# Stepwise changes to a minibinder against the ribonuclease P protein

The target was the ribonuclease P protein component from Fastidiosibacteraceae.

Target sequence: MLRNTLAKENILRGNEISAAFDHIFHKIYTPHFSFLIAEKSDEIPAVGVIIAKKKVKSAVKRNLCRRLIKESFRRHKHLFVGKAVVAIATKSAKSAQKGELWQSLEQFISASEVL

Starting binder sequence: QRARREARARELARLLERYPEAAEQIIAEEALERGIGPVIVPDPRRYRGNGPAAVQFLLRFNPQIDLALLERIVELLEEVEAERQ

In silico complex, binder last:
Amino acid sequence: MLRNTLAKENILRGNEISAAFDHIFHKIYTPHFSFLIAEKSDEIPAVGVIIAKKKVKSAVKRNLCRRLIKESFRRHKHLFVGKAVVAIATKSAKSAQKGELWQSLEQFISASEVL
Amino acid sequence: QRARREARARELARLLERYPEAAEQIIAEEALERGIGPVIVPDPRRYRGNGPAAVQFLLRFNPQIDLALLERIVELLEEVEAERQ
Repeated sequence: MLRNTLAKENILRGNEISAAFDHIFHKIYTPHFSFLIAEKSDEIPAVGVIIAKKKVKSAVKRNLCRRLIKESFRRHKHLFVGKAVVAIATKSAKSAQKGELWQSLEQFISASEVL
Repeated sequence: QRARREARARELARLLERYPEAAEQIIAEEALERGIGPVIVPDPRRYRGNGPAAVQFLLRFNPQIDLALLERIVELLEEVEAERQ
């Protein structure tokens, strides 16, 4: 049983994010985030976050988005065994409140449970 | 009507094969605009040359896509096709 923690192995590094783009399985779109789901060669679930400054100018907002994405992933790592998830903020994230950002993440988890 | 839905699904399959990047963008944008979310989109690279299978996946995993939305998606993709010809 995976613990509800995020170790270094559960965080995609820059080169791992690049590699994930070559192995995408599905894409999941929600109002404030999109998610690229890629297969990994090992079973360790891992998440990477991309938030472009041109989309979300506020550093405080970008940090909030990163924290919420990682928290959502941490709670549900069991859904992503063998997967690399790249979460990408959409432009609408810049003006979304914390609750709306979390609802977007709840949509992502619901989609992942059905897949 | 079921016959209309099937006809539109066939046309989407053809357009998805020709314009996979545009189709992905249009499907996601139009569905989200209508409050349909999450939107689960097949990766075009996995369905290369098999538009019918991609549409089956789309409709299976996005059951809220109704005939009106399907028709709108096809209409927008037909506009893309007209612009590129």

All structures and effects on binding described here were computed, and should be read as plausible estimates rather than measurements.

Step 1. Changing binder leucine 32 to phenylalanine, valine 39 to arginine and phenylalanine 61 to isoleucine gave a far poorer predicted binder. Leu32 had rested against target Tyr29, Thr30 and Pro31, Val39 had paired its backbone with target Tyr29, and Phe61 had covered target Val114 and Leu115. The variant could not be placed reliably, and no single replacement could be blamed. The starting design remained the running best.

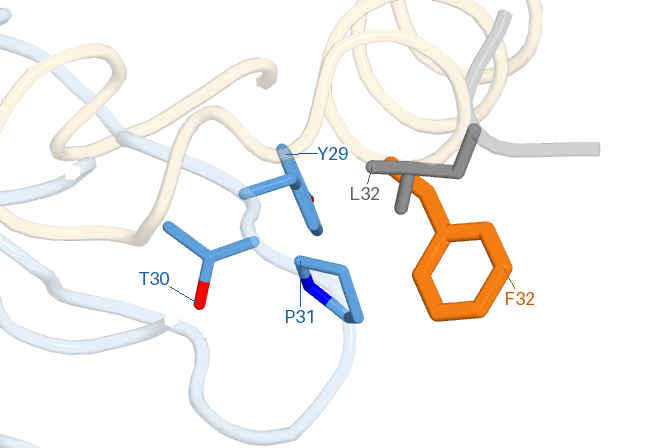
Binder leucine 32 (gray) to phenylalanine (orange), overlaid on the earlier design's pose, with target Tyr29, Thr30 and Pro31 (blue). Dashes in these pictures mark polar contacts in a single prediction; the text goes by what most predictions agree on, which may be fewer bonds.

Step 2. The replacement of binder glutamate 17 with aspartate left predicted binding essentially unchanged. Neither side chain, in the first helix, made a lasting contact with the target. Elsewhere, binder Arg45 gained contact with target Asp22, while binder Phe61 lost contact with target Val114. The replacement was not kept.

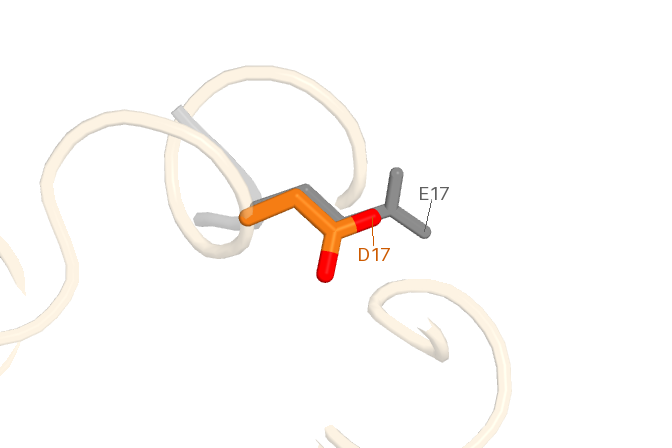
Binder glutamate 17 to aspartate, with no target residue near enough to show.

Step 3. Changing binder isoleucine 40 to methionine and phenylalanine 57 to alanine was predicted to diminish binding greatly. Ile40, on the binder's strand, had met target Ala111 and Leu115, and Phe57, in the third helix, had leaned on target His26. No dependable complex emerged. Either a more flexible side chain or the loss of a ring could have loosened this packing, and both changes were dropped.

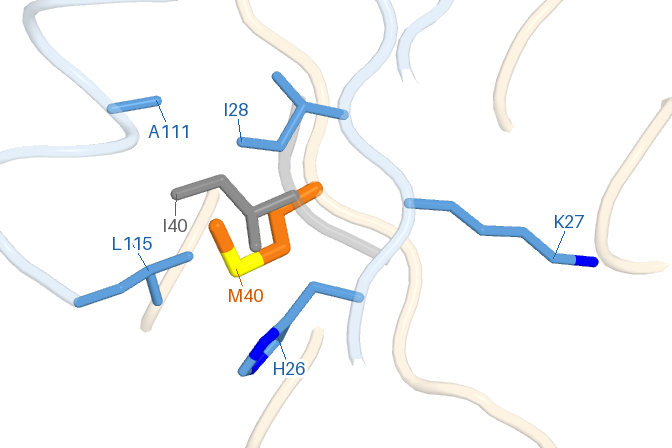
Binder isoleucine 40 to methionine, with target His26, Lys27, Ile28, Ala111 and Leu115.

Step 4. With only valine 39 changed to alanine, the binder ranked lower than the running best. The backbone hydrogen bond to target Tyr29 survived, but binder Leu32 lost its contact with target Pro31. Valine favors an extended backbone more than alanine does, so it may have helped hold the strand in shape. Val39 stayed.

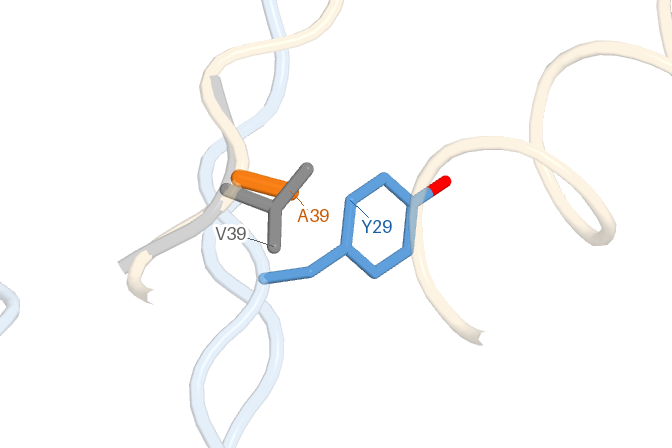
Binder valine 39 to alanine, beside target Tyr29.

Step 5. Changing binder glutamate 24 to methionine and valine 41 to leucine was computed to be unfavorable. Glu24, in the second helix, had formed a salt bridge with target Lys27 and a hydrogen bond with target Tyr29. Val41, on the strand, had bonded to the backbone of that lysine and touched that tyrosine. Methionine could not reproduce the carboxylate's interactions, a possible cause, although the variant's position was uncertain. Neither replacement was kept.

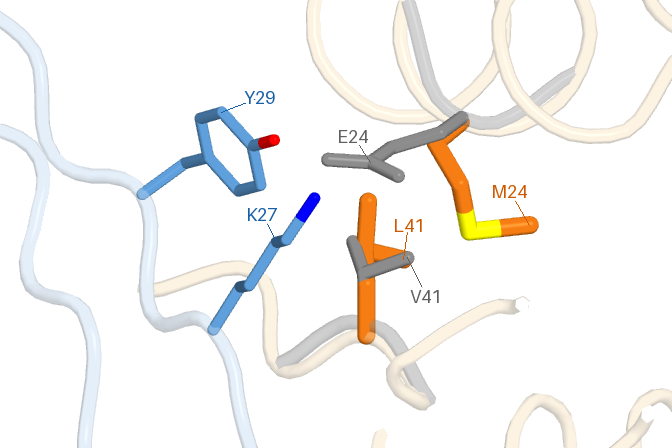
Binder valine 41 to leucine and glutamate 24 to methionine, with target Lys27 and Tyr29.

Step 6. Changing binder glycine 37 to threonine and glutamine 64 to arginine, both in loops, gave a better predicted binder. Gly37 had only grazed target Gln107, whereas Thr37 lay against it, hydrogen-bonded to it and reached target Pro31. Position 64 had no persistent contact before or after, and binder Phe61 lost touch with target Val114. The new contacts suggested a role for threonine, but its effect was not isolated. Both replacements entered the running best.

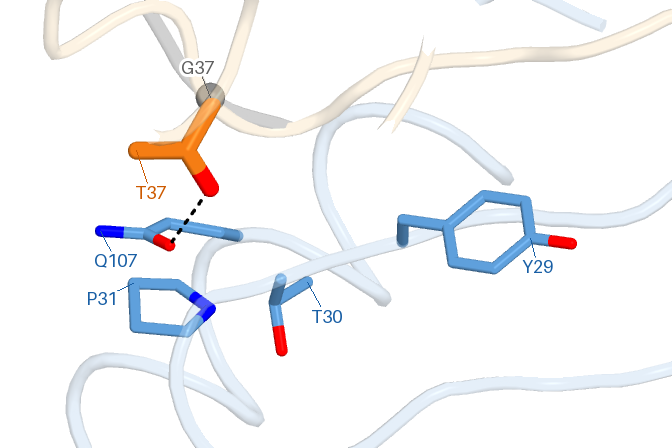
Binder glycine 37 to threonine, with target Tyr29, Thr30, Pro31 and Gln107.

Step 7. When binder alanine 28 was changed to leucine, leucine 32 to isoleucine and aspartate 43 to glutamate, predicted binding was sharply reduced. Ala28 and Leu32, a helical turn apart, had both touched target Tyr29, while the loop residue Asp43 had adjoined target Ile24 and Phe25. Crowding around the tyrosine was plausible, but there was no trustworthy structure to confirm it. The variant was discarded.

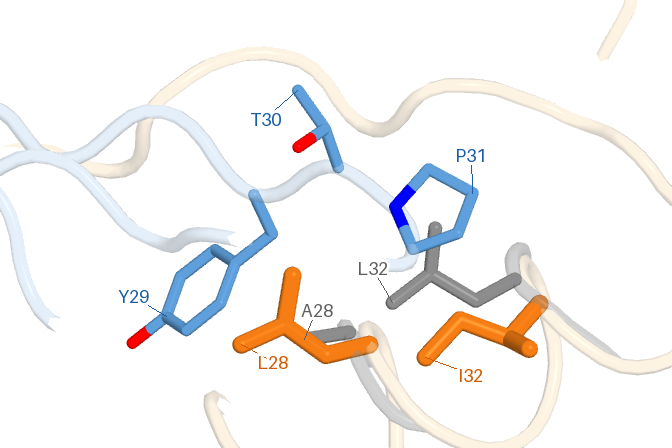
Binder leucine 32 to isoleucine and alanine 28 to leucine, overlaid on the earlier pose, with target Tyr29, Thr30 and Pro31.

Step 8. A binder with alanine 28 changed to leucine, leucine 32 to phenylalanine and threonine 37 to aspartate ranked far lower and was set aside. Its placement was unresolved. Two larger side chains may have fitted badly over target Tyr29, and aspartate brought a charge where threonine had met the nonpolar ring of target Pro31.

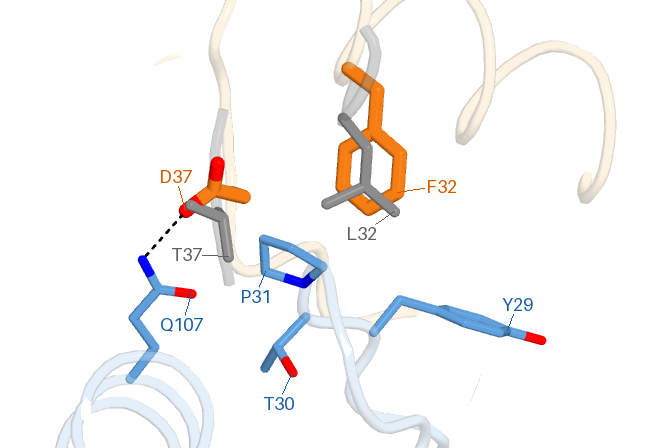
Binder threonine 37 to aspartate and leucine 32 to phenylalanine, with target Tyr29, Thr30, Pro31 and Gln107.

Step 9. Changing binder proline 38 to glycine was predicted to diminish binding. This strand position gave up its packing against target Gln107 and Ala111 for a backbone hydrogen bond with target Tyr29. Binder Ile40 also reached target His26 and Ile28, and binder Arg46 reached target Ile24. In this sequence, the gains apparently did not repay the loss of proline's packing or rigidity, and Pro38 stayed.

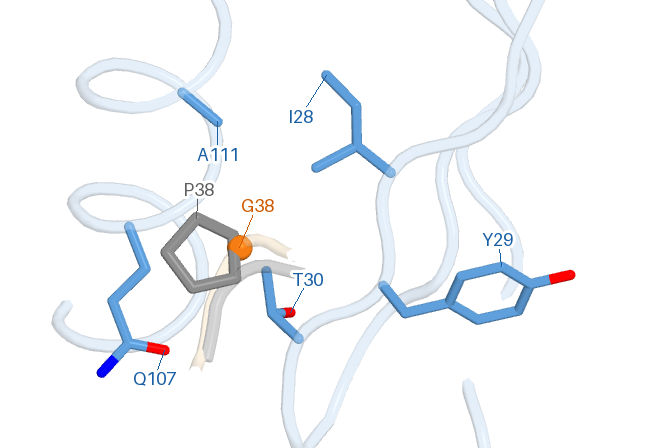
Binder proline 38 to glycine, with target Ile28, Tyr29, Thr30, Gln107 and Ala111.

Step 10. Changing binder aspartate 43 to lysine produced a poorer predicted binder. Lysine did not maintain the contacts with target Ile24 and Phe25, and the binder shifted. Its strand gained contacts with target Ile28 and Tyr29, but its Thr37 left target Pro31 and its Pro38 left target Gln107 and Ala111. Either the added length or the reversed charge could have unsettled the loop. Asp43 was retained.

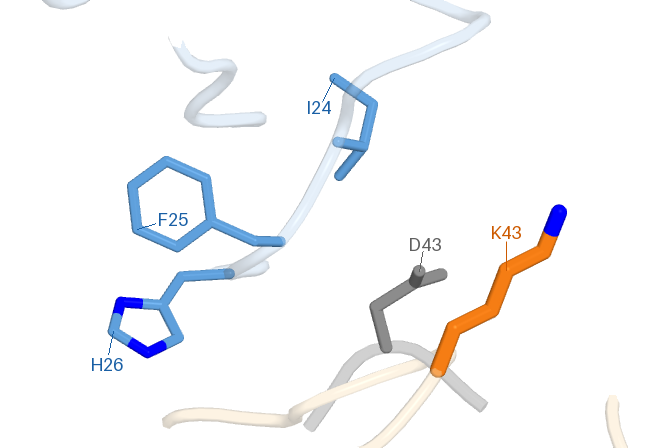
Binder aspartate 43 to lysine, with target Ile24, Phe25 and His26.

Step 11. Changing binder leucine 32 to asparagine and isoleucine 40 to histidine was computed to be highly unfavorable, and neither was kept. No reliable arrangement was found. Both replacements put polar groups where hydrocarbon had met the target, at Tyr29 through Pro31 and at Ala111 and Leu115, and these largely nonpolar surfaces probably offered them few hydrogen-bonding partners.

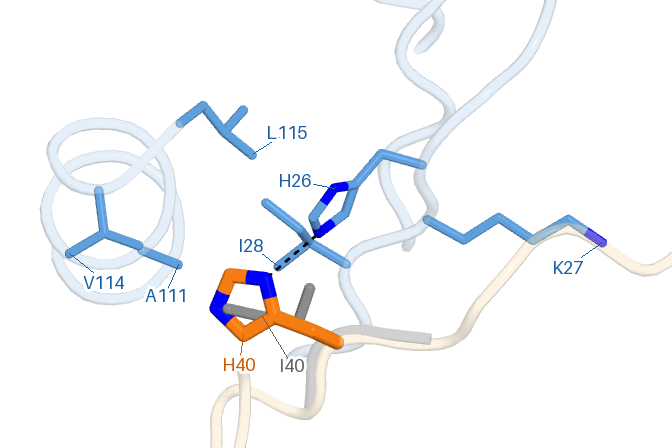
Binder isoleucine 40 to histidine, with target His26, Lys27, Ile28, Ala111, Val114 and Leu115.

Step 12. With glutamate 24 changed to lysine, leucine 32 to phenylalanine and arginine 45 to glutamate, the binder ranked far lower. Lys24 would have faced the like charge of target Lys27, and the loop lost the arginine that had hydrogen-bonded to the backbone of target Phe21. The complex was too uncertain to weigh these possibilities against the added bulk at position 32. The running best stood.

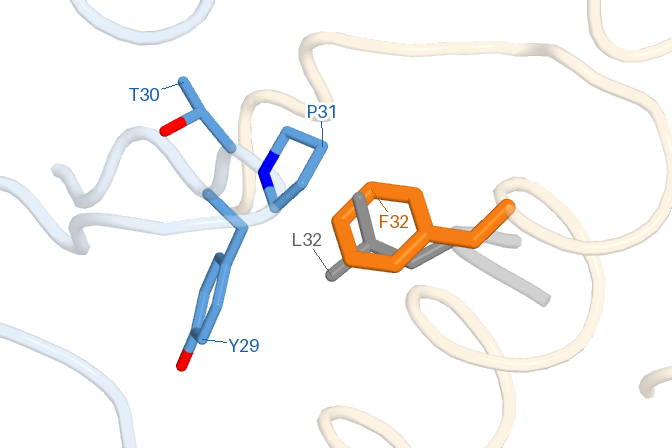
Binder leucine 32 to phenylalanine, with target Tyr29, Thr30 and Pro31.

Step 13. After binder glutamate 24 was changed to aspartate, proline 38 to isoleucine and phenylalanine 61 to isoleucine, predicted binding was greatly reduced. The shorter acid may have fallen short of target Lys27 and Tyr29, while the isoleucines reshaped the surfaces that had met target Gln107, Ala111 and Leu115. Without a credible bound structure, the cause remained open. All three were dropped.

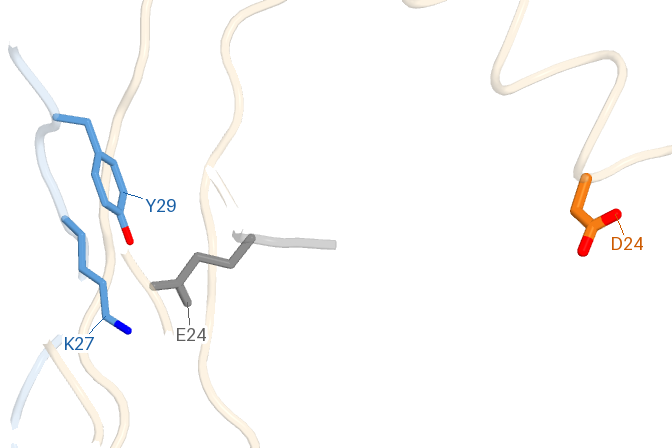
Binder glutamate 24 to aspartate, overlaid on the earlier pose, with target Lys27 and Tyr29.

Step 14. Changing binder glutamate 24 to isoleucine and valine 41 to leucine gave a poorer predicted binder, which was not kept. Ile24 merely brushed target Tyr29, and the salt bridge and hydrogen bond were gone, whereas Leu41 preserved valine's contacts. Binder Arg46 also lost a salt bridge to target Glu39. As in step 5, the missing carboxylate was a likely cause, though leucine was never tested alone.

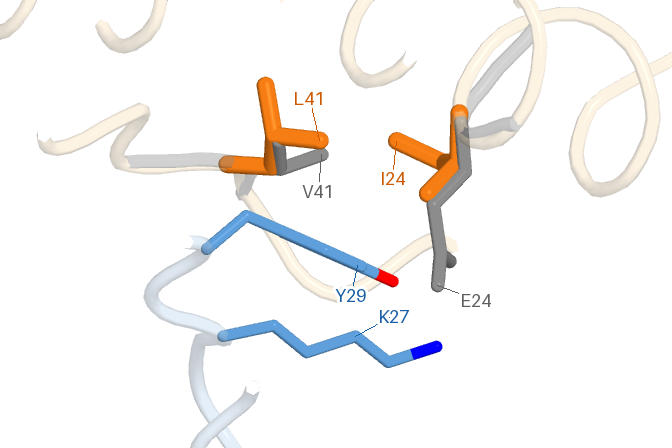
Binder valine 41 to leucine and glutamate 24 to isoleucine, with target Lys27 and Tyr29.

Step 15. Changing binder leucine 32 to phenylalanine, valine 41 to alanine and aspartate 43 to asparagine was predicted to diminish binding severely. The variant had no well-defined position and was discarded. Of two side chains touching target Tyr29, one had grown and one had shrunk, perhaps spoiling their joint fit, and the loop beside target Ile24 and Phe25 had lost a charge.

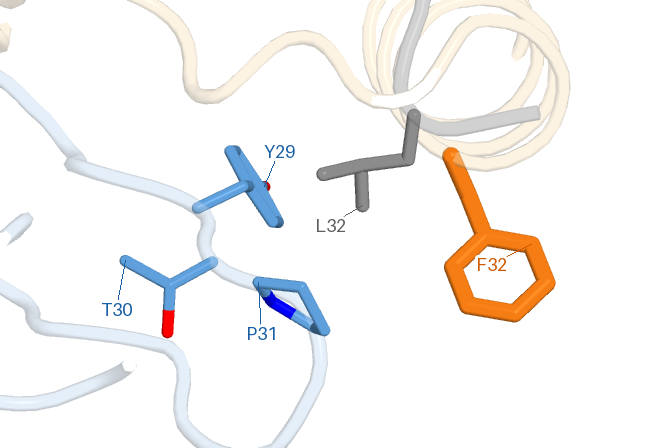
Binder leucine 32 to phenylalanine, superimposed on the earlier pose, with target Tyr29, Thr30 and Pro31.

Step 16. When binder tyrosine 19 was changed to aspartate, predicted binding was improved. Neither residue at this loop position consistently touched the target, although binder Phe57 regained contact with target His26. The contacts gave no direct explanation, and the effect may have passed through the binder's own fold. Asp19 joined the running best.

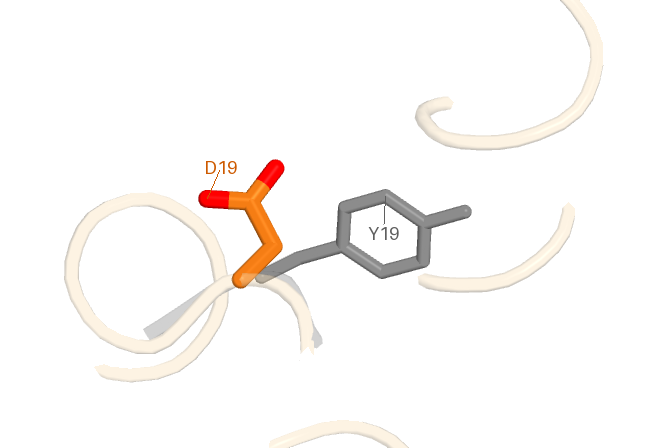
Binder tyrosine 19 to aspartate, with no target residue near enough to show.

Step 17. Changing binder threonine 37 to glycine, proline 38 to glycine and alanine 54 to phenylalanine was predicted to boost binding greatly, and all three were carried forward. Gly37 gave up threonine's hydrogen bond to target Gln107, and Gly38 traded proline's packing for a backbone bond to target Tyr29. Binder Leu32 and Ile40 gained contacts with target Pro31 and His26 respectively, while binder Asp43 and Phe57 lost their packing with target Phe25 and His26. Position 54, in the third helix, still had no regular target contact. Since Gly38 alone had ranked lower in step 9, context mattered. Adjacent glycines may have eased strand pairing, or Phe54 may have braced the binder internally.

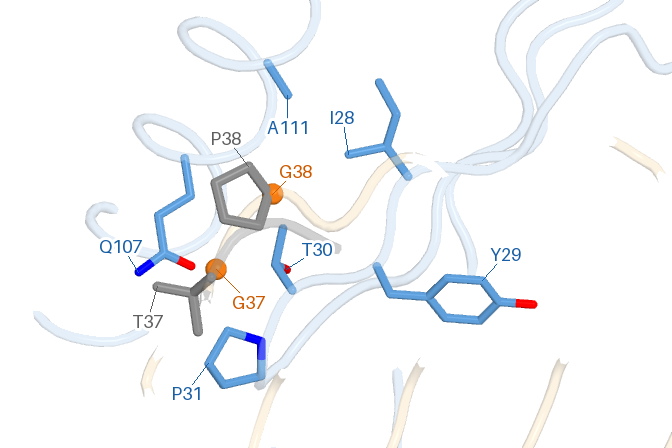
Binder proline 38 to glycine and threonine 37 to glycine, with target Ile28, Tyr29, Thr30, Pro31, Gln107 and Ala111.

Step 18. Changing binder glutamate 24 to glutamine and valine 41 to asparagine was computed to be strongly unfavorable. No convincing complex was obtained. Glutamine could not form a salt bridge with target Lys27, and asparagine, polar and a poor strand former, replaced a nonpolar neighbor of target Tyr29. Either could have contributed, and neither was kept.

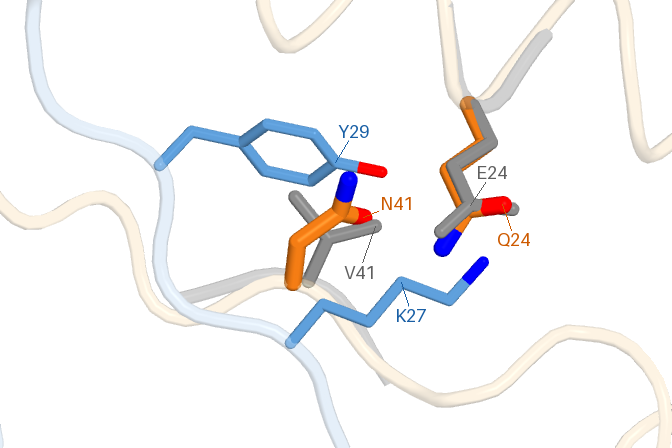
Binder valine 41 to asparagine and glutamate 24 to glutamine, overlaid on the earlier pose, with target Lys27 and Tyr29.

Step 19. With proline 52 changed to arginine, phenylalanine 61 to leucine and leucine 67 to proline, the binder ranked lower. Phe61 had rested on target Leu115, whereas Leu61 only skimmed target His26, Val114 and Leu115, though binder Phe57 recovered its contact with that histidine. Positions 52 and 67 had no sustained target contact in either form. Looser packing or a proline in the fourth helix might have been responsible, and the running best stood.

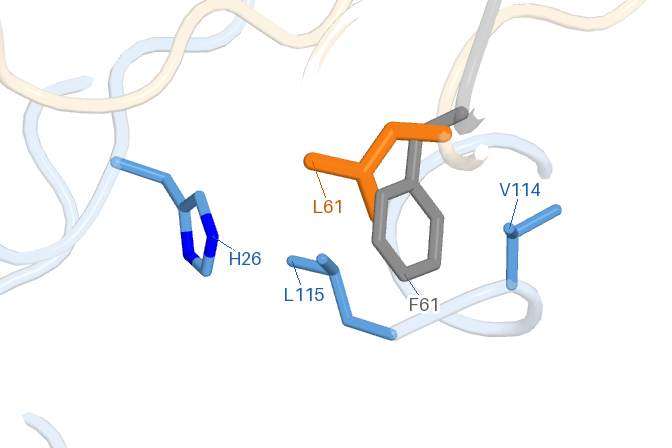
Binder phenylalanine 61 to leucine, with target His26, Val114 and Leu115.

The overall best was the design from step 17, a far better predicted binder than the start, with a confidently modelled interface. It carried Asp19, Gly38, Phe54 and Arg64, and position 37 had returned to glycine.

Final binder sequence: QRARREARARELARLLERDPEAAEQIIAEEALERGIGGVIVPDPRRYRGNGPAFVQFLLRFNPRIDLALLERIVELLEEVEAERQ

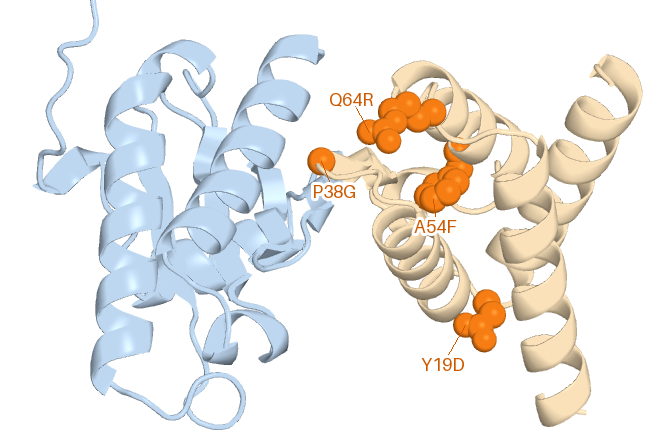
The final complex, with the target in pale blue, the binder in pale orange and side chains differing from the start as orange spheres.

The predictions favored a binder that paired a strand with the target's strand, through backbone hydrogen bonds from binder Gly38 and Val39 to target Tyr29 and from binder Val41 to target Lys27. Valine was preferred to alanine at binder position 39, and Gly38 was favored in company with Gly37 and Phe54, but not alone. The best design surrounded target Tyr29 with a small Ala28 and aliphatic Leu32 and Val41, while its Glu24 had the length and charge to engage both that tyrosine and target Lys27. Its hydrophobic Ile40 and Phe61 together covered target Ala111 and Leu115. In the binder's loop, Asp43 lay along target Ile24 and Phe25, Arg45 bonded to the backbone of target Phe21, and Arg46 rested on target Phe25.

The predictions argued against lysine at binder position 43. They also disfavored binders that lost Glu24, enlarged Ala28, replaced Leu32 or Phe61, or carried polar side chains at positions 40 or 41, although that evidence came entirely from combined replacements. Positions away from the interface also deserved attention, since Asp19 improved predicted binding without a steady contact of its own.